Designing a minibinder against FrlR

How can a small protein grip a surface made largely of β-strands, where backbone groups need hydrogen-bond partners and nonpolar side chains lie among charged ones? That is the problem posed by this site on FrlR, a DNA-binding transcriptional regulator from Bacillota.

The target sequence, possibly a single domain of the protein: MVGIFDDKTFSSISTRLNASGINSYSKVINKSTFNGYSSISSKLNIPKDKEIFSLTRQRLNQNKEIIALEYFYTPKNLFPDIAEYDFSRVSLYDYMQKKNLKPSFFDRKLTIIPASNSLAEMLNVKKNHFVYCFEFIGFSKENQIVEYTKSYIDTSKIKFEYTLTK

The starting binder, 82 residues long: MSEEERKRKLEQLERWLEELLREYSAEEAYEIYSELADRVKNQGVPFGYEFDDGTILESSDDELVEMVREKAERVVEEKRRQ

Predicted complex (target, then binder):
Amino acid sequence: MVGIFDDKTFSSISTRLNASGINSYSKVINKSTFNGYSSISSKLNIPKDKEIFSLTRQRLNQNKEIIALEYFYTPKNLFPDIAEYDFSRVSLYDYMQKKNLKPSFFDRKLTIIPASNSLAEMLNVKKNHFVYCFEFIGFSKENQIVEYTKSYIDTSKIKFEYTLTK
Amino acid sequence: MSEEERKRKLEQLERWLEELLREYSAEEAYEIYSELADRVKNQGVPFGYEFDDGTILESSDDELVEMVREKAERVVEEKRRQ
């Protein structure tokens, strides 16, 4: 658990999967820009009338099995041209680094939840199949929130080695 | 969150539990949650429920296990009366 949050080279789940010996790739499902979604605006600590860019990606293994579903959110005004990029080919964190707004630290939270109908469909699992829900809020060095990410990870496809030394 | 919002979310959680128990026998539903509750205790990852607005209500594994047990016992008792 701890290593995944403090690893500045970890911009996604791919680094943790490689450490577990799992090769993976991403597929962009959706890009959109919106405002007025209070829970996301609150996570980003911005007013509701500010635009949010959203990127939804699946992460797949070499057998084309869906391992994870990732929702990335960022204030649009920090990255005005972000929608012009294909993040199945371009590293998201490399893009953010070029803008000098790559997150340098994270607040994180991991829960286990049952998959809703829509989440189950997008992960190709049964309804109520349990998934890890991994949330992180990324901060620039100036303590500005530059990212809120929610990732749903299929518990049967990946094993978090979590040592709770308490 | 406000008391009104919390009440609304608890109602959604109860509806979800009733739907789950309708799909499975009371023992099957309890077995599923007992296995997950044990994993959560041993791994230290809290169990939760995600609502339509994307928020997650976290509860202790003991609280969720007891809620499922209570609902499962009601469903079993109702089925015996029929």

Each mutant is made from the running best and compared with it, and a substitution is carried forward only where stated. All structures, gains, losses and ties described here are computed estimates, not measurements.

1. Would the binder be predicted to bind better or worse after Q43H, in helix 2? Result: Neither, it should be similar. Gln43 only grazes the target's Tyr132 and Tyr162, and histidine likewise brushes Glu161 and Tyr162. One marginal contact replaces another, and added packing between binder Trp16 and target Asn128 brings no evident advantage.

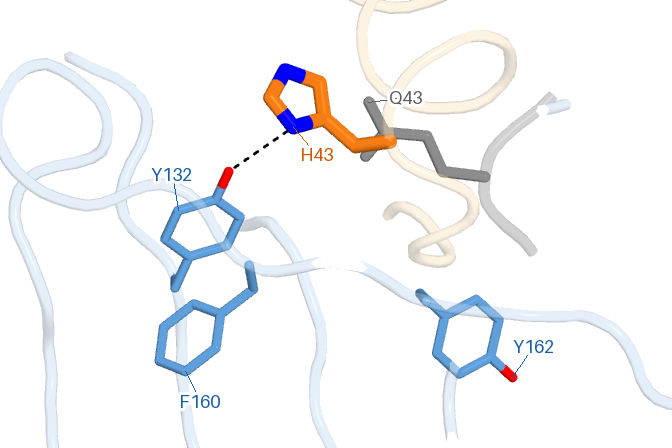
Q43H is shown near Tyr132, Phe160 and Tyr162, with the old side chain gray, the new one orange and these target residues blue. Throughout, dashed lines are the polar contacts of just the one model drawn; the text counts only contacts that most of the models share.

2. Could you say whether Y33V, in helix 2, is a favourable change for predicted binding? Result: Neutral, neither favourable nor harmful. Neither tyrosine nor valine keeps a lasting contact with the target, so the aromatic ring appears dispensable.

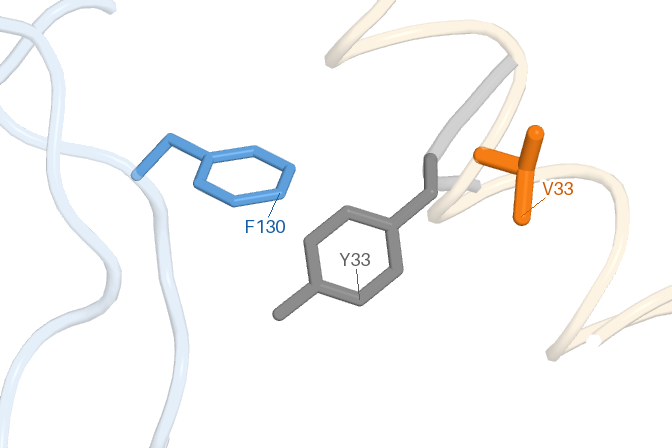
Y33V is shown with target Phe130.

3. In terms of modelled binding, is G54Y, in strand 2, an improvement or a regression over the running best? Result: A large regression. The backbone of Gly54 hydrogen-bonds to target Lys150, whereas the mutant cannot be placed reliably on the target. An aromatic ring may not fit here, or the backbone may need a shape that glycine adopts most easily.

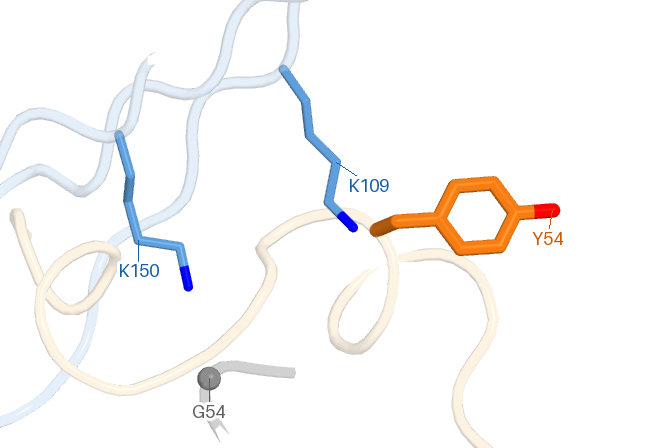
The G54Y mutant is laid onto the earlier design's pose, near target Lys109 and Lys150.

4. Should we expect better or worse binding after the loop substitution D62N? Result: Neither, the prediction is similar. Aspartate and asparagine both lack a steady target partner here, which probably explains why removing the charge matters little.

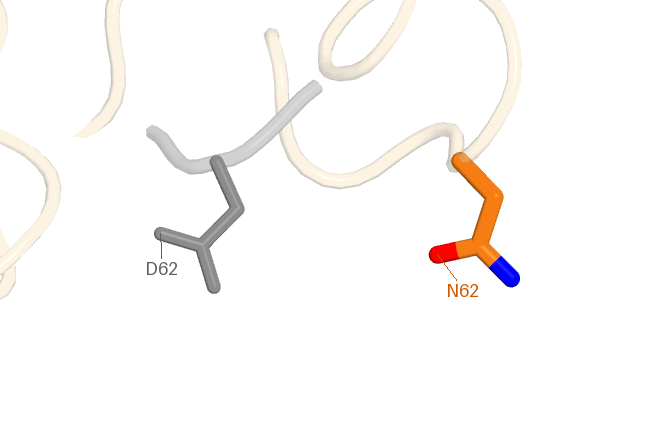
D62N is shown with the old binder laid onto the new pose and no target residue close enough to draw.

5. Is G54L, in strand 2, predicted to favour binding? Result: No, it is strongly unfavourable. The running best has the backbone hydrogen bond from Gly54 to target Lys150, but the leucine mutant has no dependable bound arrangement. Aliphatic and aromatic replacements both fare badly, suggesting a need for glycine's small size or backbone freedom.

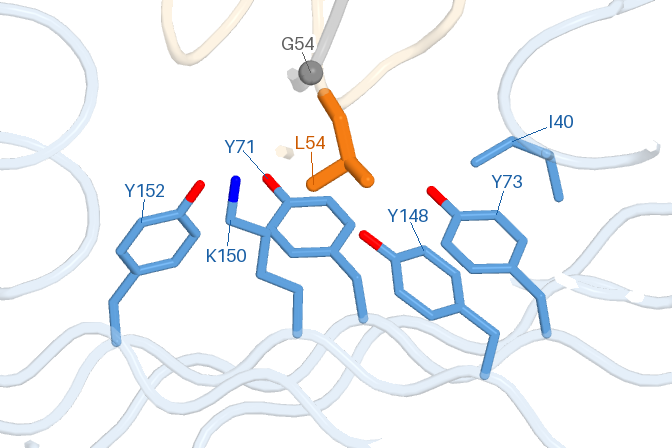
G54L is shown among target residues including Tyr148, Lys150 and Tyr152.

6. Is the loop mutant G48A an improvement or a regression in computed binding? Result: A regression. Gly48 makes a backbone-to-backbone hydrogen bond with target Ile112, and with alanine the binder's placement becomes uncertain. Where main chains approach so closely, even a methyl group may disturb their pairing.

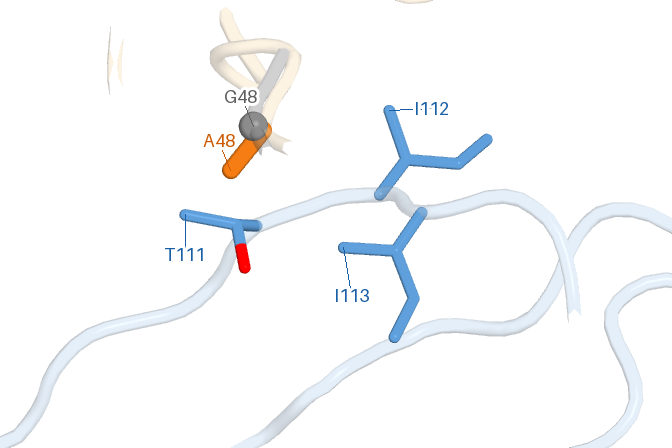
G48A is shown beside target Thr111, Ile112 and Ile113.

7. Would predicted binding be better or worse after I56N, in strand 2? Result: Worse, apparently. Ile56 rests against target Cys133, while the asparagine mutant yields no trustworthy complex. A polar amide is costly to remove from water and is probably a poor replacement at this nonpolar contact.

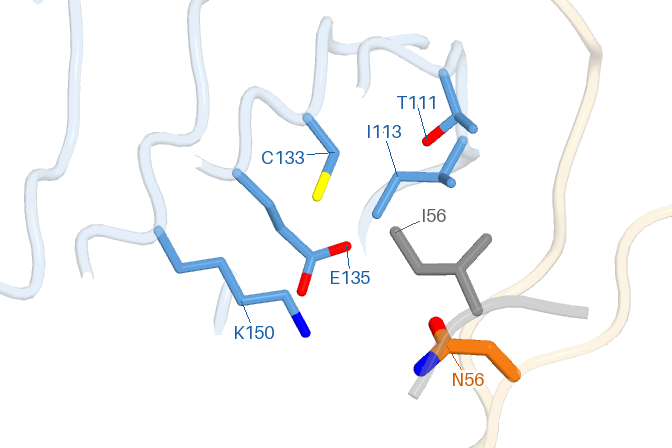
I56N is shown with target Thr111, Ile113, Cys133, Glu135 and Lys150.

8. Could you say whether L20V, in helix 1, favours modelled binding? Result: It is neutral. Leucine and valine both lie against target Asn128, so the shorter nonpolar side chain seems sufficient.

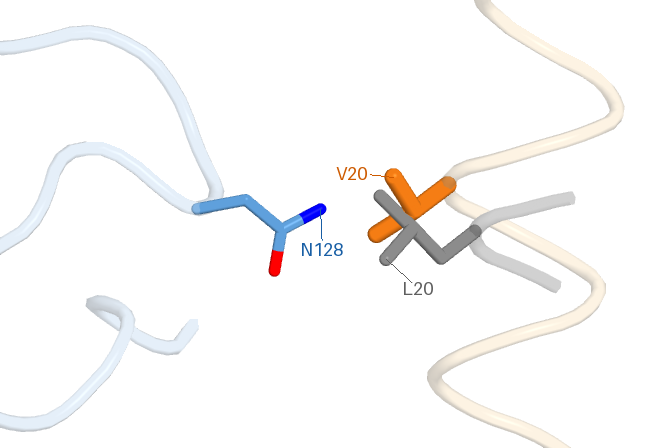
L20V is shown beside target Asn128.

9. For predicted binding, is I32W, in helix 2, an improvement or a regression? Result: A large improvement, and this mutant becomes the running best. Ile32 packs against target Phe130. Tryptophan keeps that contact and adds a hydrogen bond to the backbone of target Asn128. Its broad ring and NH donor, both absent from isoleucine, plausibly outweigh the losses elsewhere: binder Trp16 gives up its hydrogen bond to target Asn128, and binder Glu50 its packing against target Ile113.

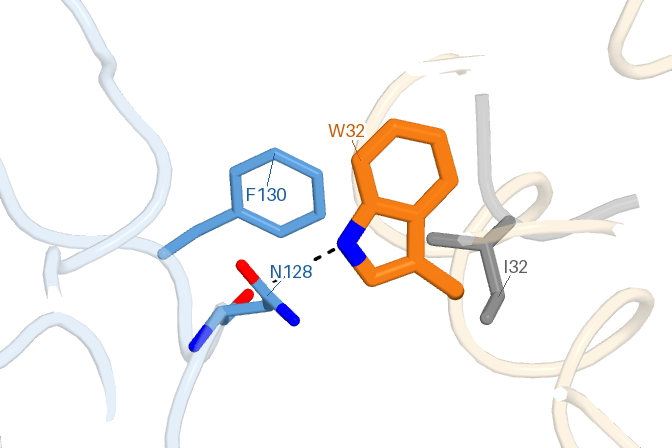
I32W is shown with target Asn128 and Phe130.

10. Would the binder be expected to bind better or worse after the loop substitution E58G? Result: Neither, it should be similar. Glu58 forms a salt bridge with target Lys109 and leans on Thr111, and glycine does neither. The charge pair may gain little over the interactions each partner can make with water.

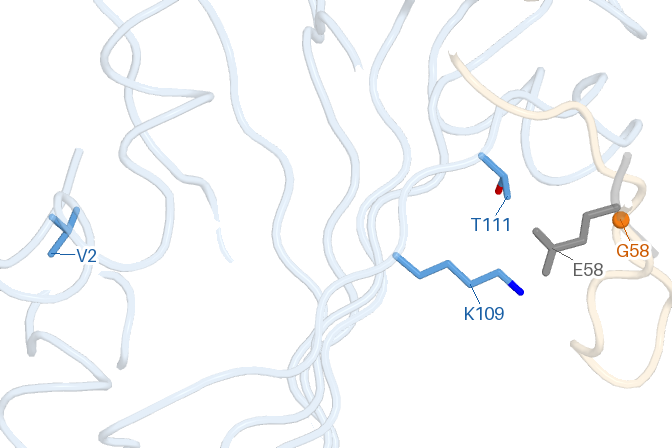
E58G is shown near target Val2, Lys109 and Thr111.

11. Is R39Y, in helix 2, a favourable change for computed binding? Result: Yes, and it joins I32W in the running best. Arg39 packs against target Ile112 and Thr155 and hydrogen-bonds to Tyr132 and the Thr155 backbone. Tyrosine keeps that packing, extends it to target Phe130 and Tyr132, and hydrogen-bonds to Thr155. A hydroxyl-bearing ring seems to suit this partly aromatic patch better than a flexible, charged chain.

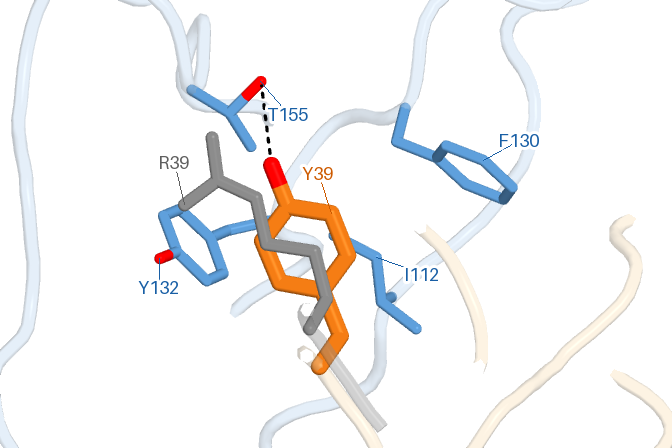
R39Y is shown with target Ile112, Phe130, Tyr132 and Thr155.

12. Is E50T, in strand 1, an improvement or a regression in predicted binding? Result: A large regression. Glu50 forms a salt bridge with target Lys150 and both hydrogen-bonds to and lies against Tyr152. With threonine, no convincing bound position emerges. This short, neutral side chain cannot supply the charge and probably lacks the reach.

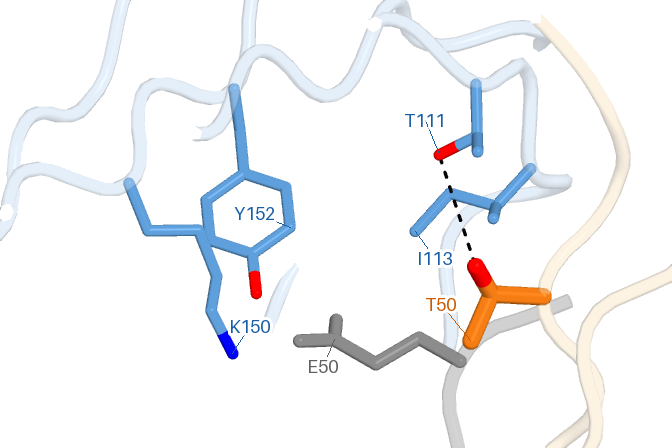
E50T is shown with target Thr111, Ile113, Lys150 and Tyr152.

13. Would modelled binding be better or worse after E35Y, in helix 2? Result: Worse, apparently. Glutamate and tyrosine both sit against target Phe130, so the contacts do not explain the decline.

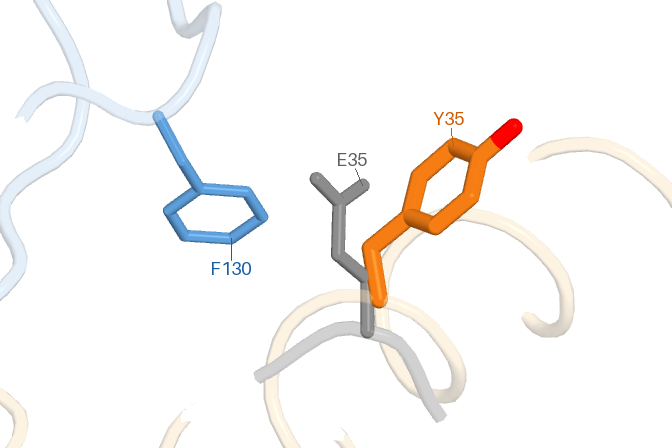
E35Y is shown beside target Phe130.

14. Could you say whether L21F, in helix 1, is expected to favour binding? Result: Yes, it is favourable and is carried into the running best. Neither residue makes sustained contact with the target, but binder Trp16 gains packing against target Asn128, and binder Trp32 against target Pro114. The larger side chain may act indirectly, adjusting how the helices present these tryptophans.

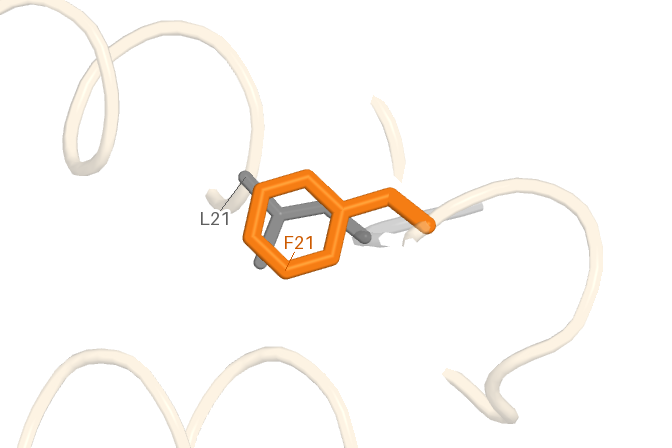
L21F is shown with no target residue near enough to draw.

15. In terms of computed binding, is E11K, in helix 1, an improvement or a regression? Result: Neither, it performs on par. Neither glutamate nor lysine engages the target steadily, so the charge reversal is probably too remote to matter.

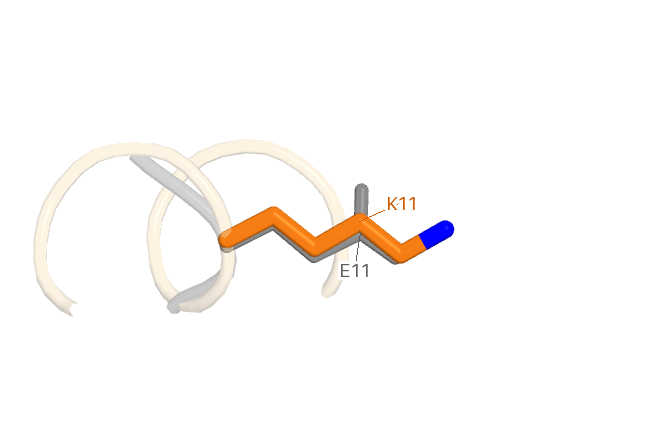
E11K is shown with no target residue in drawing range.

16. Would the binder be predicted to bind better or worse after the loop substitution P46T? Result: Neither, it should be similar. Threonine preserves proline's main-chain hydrogen bond to the backbone of target Ile112, an interaction that apparently does not need the proline ring. Binder Glu58 loses its packing against target Thr111 at no evident cost.

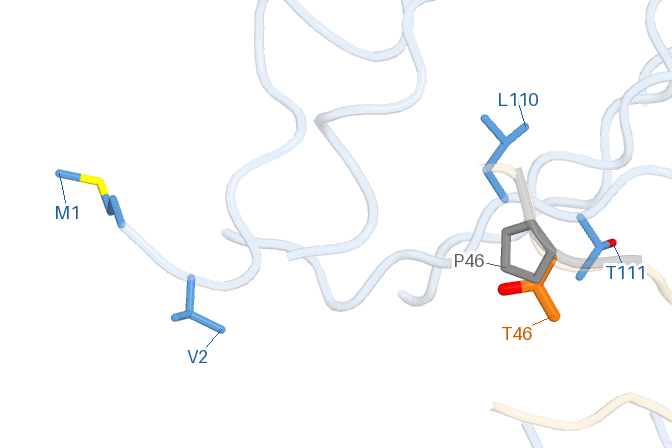
P46T is shown near target Met1, Val2, Leu110 and Thr111.

The overall best design is L21F+I32W+R39Y, which has a confidently modelled interface and is predicted to bind far better than the start.

Its sequence: MSEEERKRKLEQLERWLEELFREYSAEEAYEWYSELADYVKNQGVPFGYEFDDGTILESSDDELVEMVREKAERVVEEKRRQ

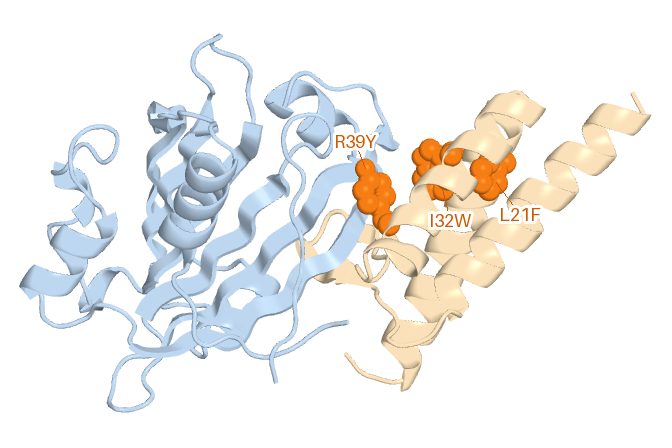
The whole final complex is shown with the target pale blue, the binder pale orange and the side chains that differ from the start as orange spheres.

What does this target want from a binder? Around target Phe130, the predictions favour aromatic side chains that can also hydrogen-bond: tryptophan at binder position 32, reaching the backbone of target Asn128, and tyrosine at 39, reaching target Thr155. Phenylalanine at binder position 21 seems to help indirectly. An aromatic ring near this patch is no guarantee, however, since tyrosine at 35 is disfavoured.

Along the target's strands, the predictions favour keeping binder Gly48, whose backbone pairs with target Ile112, as does that of binder position 46. The binder's Val45, Phe47 and Tyr49 add packing nearby, though none was varied. Around target Lys150, the preferred binder has a long acidic side chain at 50 and glycine at 54, with a nonpolar side chain at 56 against target Cys133.

Binder positions 11, 20, 33, 43, 46, 58 and 62 tolerate the substitutions tried. The predictions argue against adding bulk at 48 or 54, putting a short, neutral residue at 50, or making 56 polar.